Q: The target is a bacterial 4Fe-4S dicluster domain-containing protein: MPKIVVQIDHCKGCGMCIDACPQKCIEEDSDVLNKLGYHPAKYKGEGCIGCGICFYTCPEPDAIIVYKKDEVA

The starting antibody Fv is: VH: QVQLVQSGAEVKKPGASVKVSCKASGYFSDGDFINWMRQAPGQGLEWMGWIIHIGGYTKYADKFQGRVTFTLDTSISTAYMELSRLRSDDTAVYYCARLKIGSTYFDYWGQGTLVTVSS VL: DVVMTQSPLSLPVTLGQPASISCRSSQSLLYSYGNRFRHWYLQKPGQSPQLLIYKVSNRASGVPDRFSGSGSGTDFTLKISRVEAEDVGVYYCMQGSQYPYTFGQGTKLEIK

Predicted starting complex, target first:
Amino acid sequence: MPKIVVQIDHCKGCGMCIDACPQKCIEEDSDVLNKLGYHPAKYKGEGCIGCGICFYTCPEPDAIIVYKKDEVA
Amino acid sequence: QVQLVQSGAEVKKPGASVKVSCKASGYFSDGDFINWMRQAPGQGLEWMGWIIHIGGYTKYADKFQGRVTFTLDTSISTAYMELSRLRSDDTAVYYCARLKIGSTYFDYWGQGTLVTVSS
Amino acid sequence: DVVMTQSPLSLPVTLGQPASISCRSSQSLLYSYGNRFRHWYLQKPGQSPQLLIYKVSNRASGVPDRFSGSGSGTDFTLKISRVEAEDVGVYYCMQGSQYPYTFGQGTKLEIK
């Protein structure tokens, strides 16, 4: 299944990925303060279609990893 | 050098549709967005939405949802904006512009396409 | 929608004198980092808009250093240290922090 992973300490909490996600499957993690002093984005855990829009809109080039499907082997 | 070249001016009657083209030359990244704005005569700029170059996903401003469609023909590097059920207050210059991957600003703009809606 | 309010709307300036344009957003943005997504465009007579300043204070390629941007929170400012004849046009501020992207109503700069 497609998913994303936010690299917690690379995210600066701008919220663009949250607003751009067509599936609305990304939210602010308001309970976490990362090493940079921001509340990072997080994947809600379901609904991702692997479109990559969150990665493309993110101004931090290594903050978001998109998995288009699970690796089996 | 990115260059965006738009189709020519159009005159339409109320109730018709218009389709504006925006041809990209130079280079686009797959993750770049083509945005559409309009500017009514003597007025400011209004964002209509975007289409991402890879995959053809779209975002529409709520005001235009249901009336506007963005499409992309990657074989000729051309984006299209179609606005239906035209009204006289849709008279405007329509611009395409690039939003670079990872940004929120428009660094290259097309020359604009005047669409006039009159009876 | 975030309303962007520019002041003044008409700005006659003597050549060589400084100019200042204010932009205020109707609300602070939802995310702490997003306040940095303020941009300025210049639309010269008969032309498309062109990027002038991005992310509050960064000059776009080819923009002279007499242009500067500043601000925080809801209040942002574009300054021209010495106005030249080529600076005539309409200046727009923009917020890129949340959809829909919105622009100010424009400031027409003219030489008096």

A: Every structure and binding outcome here comes from computation rather than experiment.

Q: Each chain is numbered sequentially, with H: and L: marking the binder's heavy and light chains and target residues unprefixed. Do H:I101G and H:G102F in CDR-H3 make the binder less effective?

A: H:I101 packs against Y56, and H:G102 forms a backbone-to-backbone hydrogen bond with it. The variant is predicted to be far less effective, so the starting design stays. No reliable pose emerges, leaving the cause unclear.

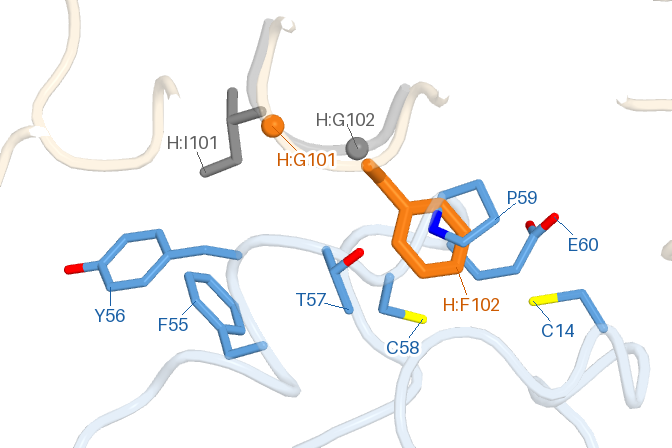
H:I101G and H:G102F are overlaid on the earlier pose near F55, Y56 and P59, with old side chains gray, new ones orange and target residues blue. These views use one predicted model apiece and draw its polar contacts as dashes; the text follows the consensus of the predictions, so the two can differ.

Q: Do H:G102H and L:F37Y weaken or strengthen the grip?

A: H:G102 offers only its backbone bond, while L:F37 in CDR-L1 touches C14. The predicted grip strengthens greatly, and both mutations are kept. H:H102 retains that bond, hydrogen-bonds to the backbones of F55 and C58, and packs against F55, Y56, P59 and P61. L:Y37 meets P59. Histidine probably suits this site by pairing a flat ring with polar nitrogens, though either mutation could contribute.

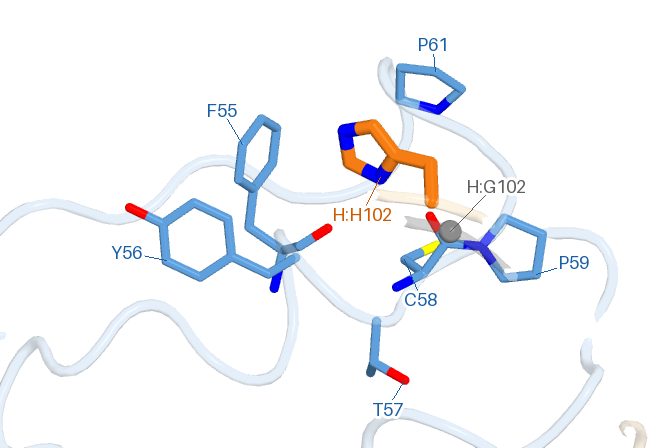
H:G102H is shown with F55, Y56, C58, P59 and P61.

Q: I only want variants that improve binding. Does H:Y57V with L:Y99M qualify?

A: H:Y57 in CDR-H2 covers I49, C51 and I53, and L:Y99 in CDR-L3 covers M16, D19 and A20. It doesn't qualify; predicted binding falls sharply. Valine reaches P22 and I53, and methionine only M16. These patches probably favor broad aromatic rings.

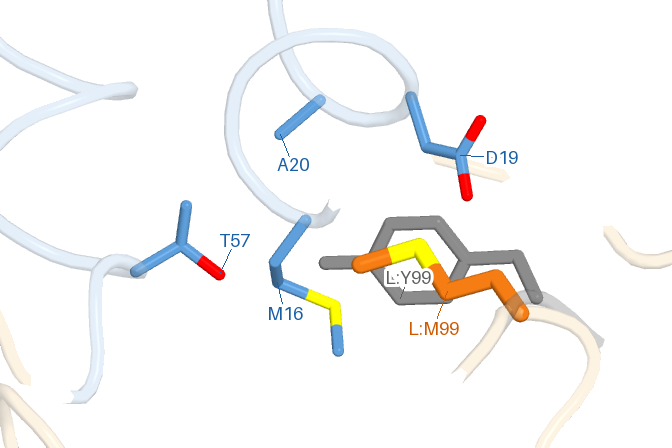
L:Y99M is shown with M16, D19 and A20.

Q: Against the best design so far, do H:I101H and H:H102I improve binding?

A: H:I101 rests on Y56, and H:H102 bonds to the backbone around it. No, predicted binding declines steeply, with no trustworthy pose. Isoleucine cannot make histidine's side-chain hydrogen bonds, which may be part of the reason.

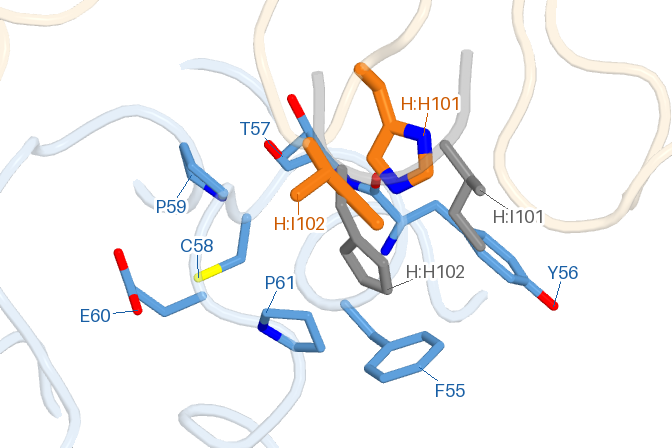
H:I101H and H:H102I are overlaid on the earlier pose near F55, Y56 and C58.

Q: If H:Y57I and H:T104V were the only differences, would binding stay the same?

A: H:Y57 spans I49, C51 and I53, while H:T104 in CDR-H3 grazes P59. No, it is predicted to decrease. H:V104 packs against M16 and P59, but H:I57 keeps only I53, and L:Y99 and L:Y101 lose M16. Removing the H:Y57 ring again looks costly, though it is not changed alone.

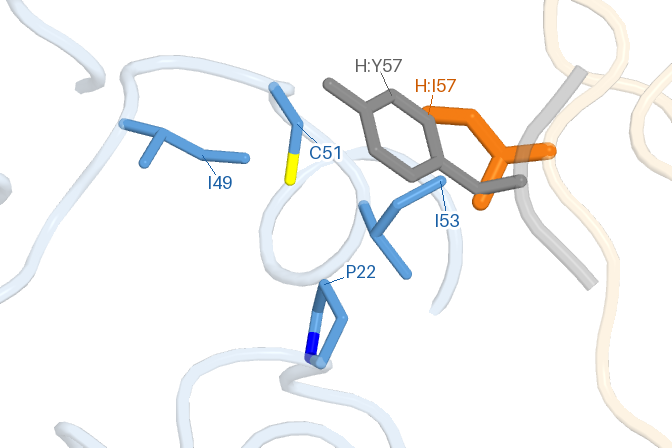
H:Y57I is shown with I49, C51 and I53.

Q: Do H:F28I and H:I101R reduce affinity?

A: H:F28 in CDR-H1 has no lasting target contact, and H:I101 lies against Y56. No, predicted affinity increases, making this the best design so far. H:R101 still packs against Y56, H:I28 stays out of contact, and L:Y99 gains a backbone hydrogen bond to D19. Arginine can pair well with aromatic rings, but the contacts don't establish which mutation helps.

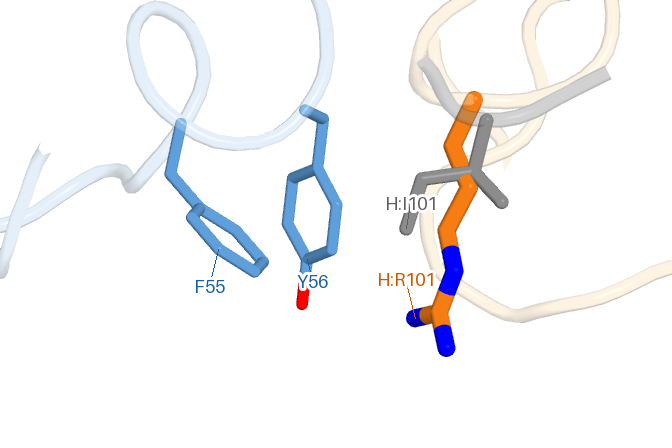
H:I101R is shown with F55 and Y56.

Q: Do L:G34T and L:Y101F make the binder less effective?

A: L:G34 only brushes C14, as L:Y101 does M16. No, it is predicted to be about equally effective, and neither mutation is kept. Both new residues pack more fully against those partners, but losses elsewhere, including the D19 bond, may offset that.

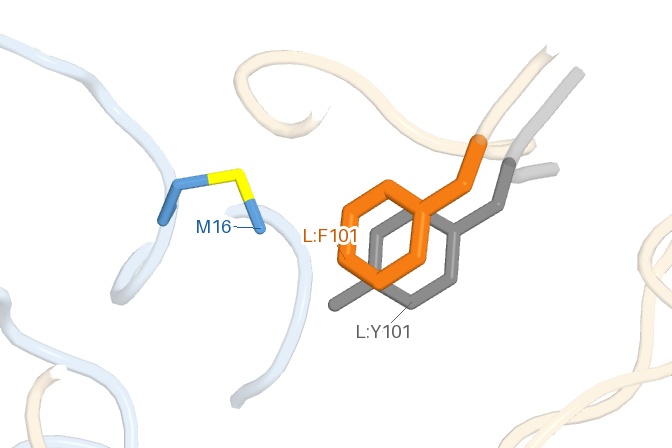
L:Y101F is shown with M16.

Q: Do L:S32F and L:Y37I weaken or strengthen the grip?

A: L:S32 makes no consistent contact, while L:Y37 touches C14 and P59. Neither; the modelled grip is essentially unchanged. L:F32 skims Y38, and L:I37 loses contact. The L:Y37 ring thus seems dispensable, which points to H:H102 as the main source of their earlier joint gain.

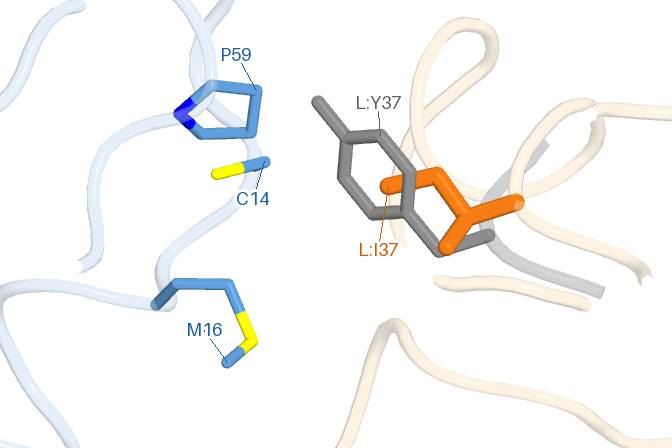
L:Y37I is shown with C14, M16 and P59.

Q: Does H:I54A with L:Y33F qualify as an improvement?

A: H:I54 in CDR-H2 grazes Y56, and L:Y33 lies against K12 and Y38. It doesn't; predicted binding is flat. Alanine loses the marginal contact, while phenylalanine keeps both partners and adds C14. Neither the isoleucine's bulk nor the tyrosine's hydroxyl appears essential.

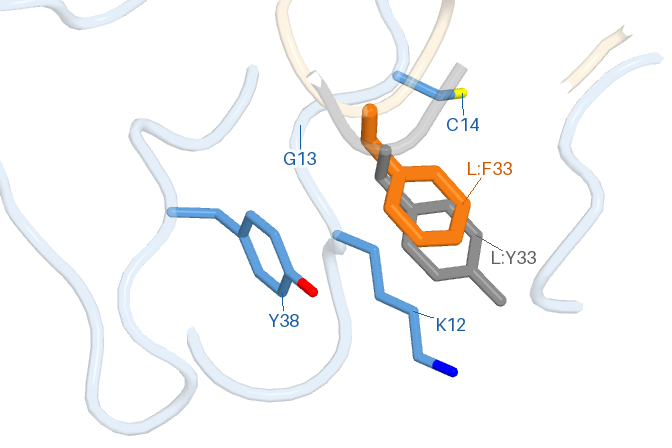
L:Y33F is shown with K12, C14 and Y38.

Q: Compared with the best design so far, do H:H102F and L:Y33N improve binding?

A: H:H102 hydrogen-bonds to F55, Y56 and C58 and reaches P61, while L:Y33 touches K12 and Y38. No, computed binding declines. H:F102 keeps the Y56 backbone bond and packs against F55 and Y56, but loses the other two bonds and P61. L:N33 retains only K12. A ring alone probably cannot replace histidine, though the lost Y38 contact may also matter.

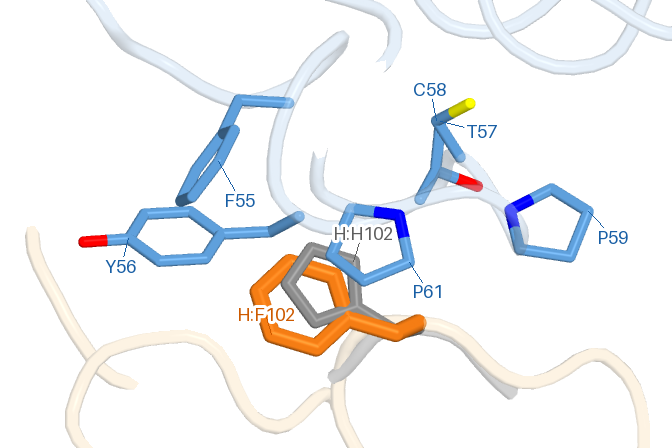
H:H102F is shown with F55, Y56, C58 and P61.

Q: With only H:G31W and L:Y31N changed, would binding stay the same?

A: H:G31 scarcely reaches Y56, and L:Y31 sits on C14 and G15. No, it is expected to decrease. The tryptophan finds no stable contact, while L:N31 instead hydrogen-bonds to the G13 backbone and touches Y38. H:H102 loses its packing against Y56, which may outweigh new contacts from H:D32 to Y56 and L:Y33 to E60.

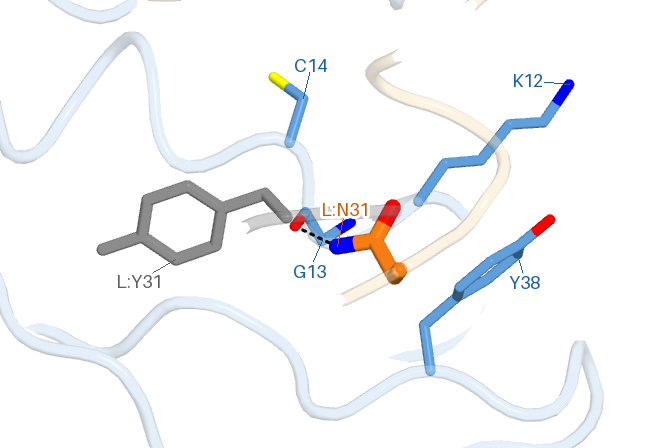
L:Y31N is shown near G13, C14 and Y38, with the old binder overlaid on the new pose.

Q: Do L:Y31R and L:S32D reduce affinity?

A: L:Y31 contacts C14 and G15, and L:S32 has no regular partner. No, predicted affinity seems steady, and neither is kept. L:R31 packs against G13, hydrogen-bonds to its backbone and forms a salt bridge with E28, while L:D32 stays free. These polar contacts plausibly compensate for the lost ring.

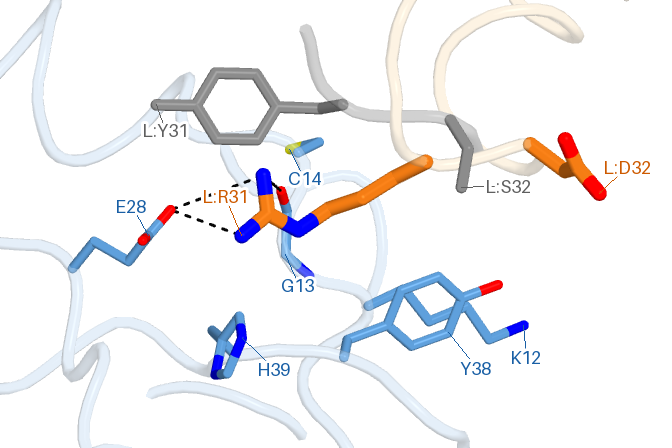
L:Y31R and L:S32D are shown near G13, C14 and E28, with the old binder overlaid on the new pose.

Q: Do H:R101I and H:H102G make the binder less effective?

A: H:R101 leans on Y56, and H:H102 holds F55, Y56, C58 and P61. Yes, it is predicted to be far less effective, with no dependable pose. This supports the importance of that CDR-H3 pair. However, the starting design has a pose with the same isoleucine and glycine, so the contacts don't explain everything.

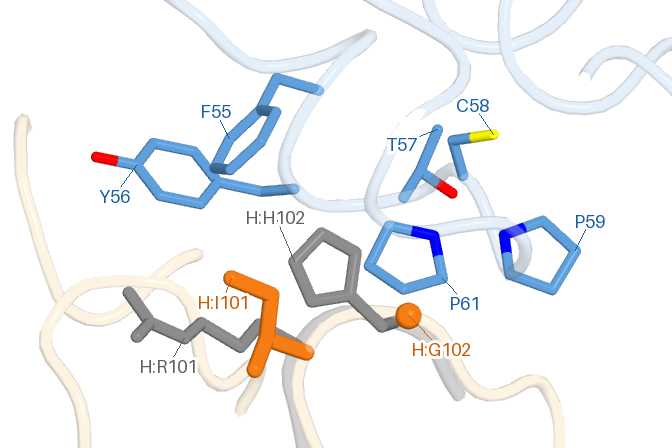
H:R101I and H:H102G are shown with F55, Y56, C58 and P61.

Q: Do H:I28T and H:H53F weaken or strengthen the grip?

A: Neither H:I28 nor H:H53 consistently touches the target. The predicted grip is essentially unchanged. L:Y31 picks up E28, but both replacements remain out of contact, which probably explains the tolerance.

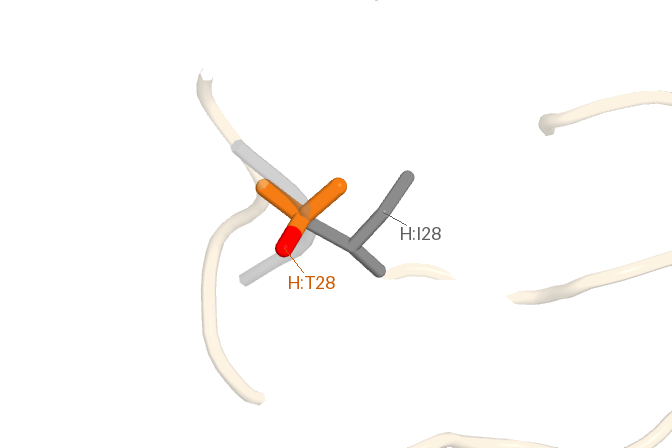
H:I28T is shown, with no target residue near enough to draw.

Q: Does H:F33P with L:G34Q qualify as an improvement?

A: H:F33 in CDR-H1 packs against Y56 and T57, and L:G34 brushes C14. It doesn't; predicted binding drops greatly, and no convincing pose forms. Proline may distort the loop as well as remove packing, though the glutamine could share the blame.

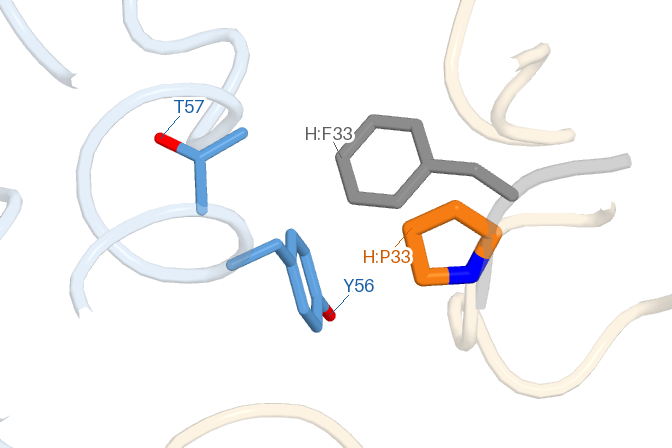
H:F33P is shown with Y56 and T57.

Q: Against the best design so far, do H:F33L and L:Q98K improve binding?

A: H:F33 contacts Y56 and T57, while L:Q98 lightly touches M16 and D19. No, predicted binding is on a par. Leucine keeps T57, and lysine stays as peripheral as glutamine. A nonaromatic hydrophobic side chain apparently can stand in for H:F33.

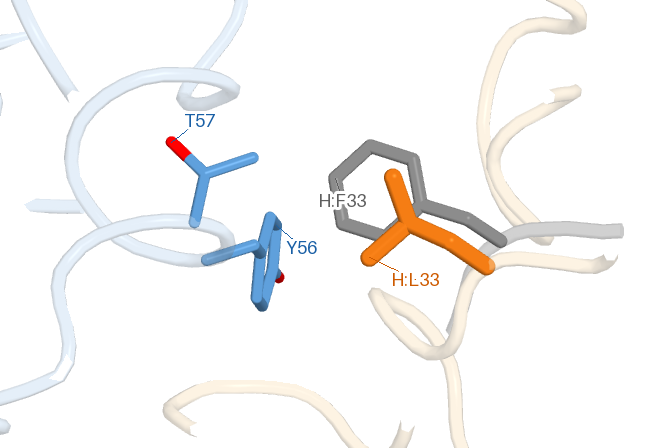
H:F33L is shown with Y56 and T57.

Q: Which design is best overall?

A: The one carrying H:F28I, H:I101R, H:G102H and L:F37Y, which has a confidently modelled interface and far better predicted binding than the start: VH: QVQLVQSGAEVKKPGASVKVSCKASGYISDGDFINWMRQAPGQGLEWMGWIIHIGGYTKYADKFQGRVTFTLDTSISTAYMELSRLRSDDTAVYYCARLKRHSTYFDYWGQGTLVTVSS VL: DVVMTQSPLSLPVTLGQPASISCRSSQSLLYSYGNRYRHWYLQKPGQSPQLLIYKVSNRASGVPDRFSGSGSGTDFTLKISRVEAEDVGVYYCMQGSQYPYTFGQGTKLEIK

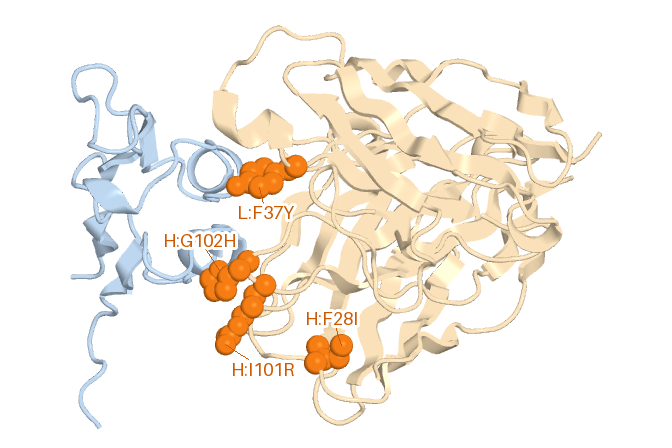
The whole final complex is shown with the target pale blue, the binder pale orange and side chains that differ from the start as orange spheres.

Q: What does this target want from a binder?

A: The predictions favor a CDR-H3 anchored on the stretch from F55 to P61, with H:H102 supplying a ring that hydrogen-bonds to the target backbone and H:R101 laying a long side chain against Y56. Around that, they favor aromatic rings at H:Y57, over I49, C51 and I53, and at L:Y99, over D19 and A20, plus a hydrophobic residue such as H:F33 against T57. H:W50 and H:I52 add packing but are untested.

CDR-L1 appears more permissive, accepting L:R31, L:F33 or L:I37, and the D19 hydrogen bond can disappear with little predicted cost. The predictions argue against replacing H:H102, trading H:Y57 or L:Y99 for smaller nonaromatic residues, or putting proline in place of H:F33. Because the mutations all come in pairs, each single-position preference remains an inference.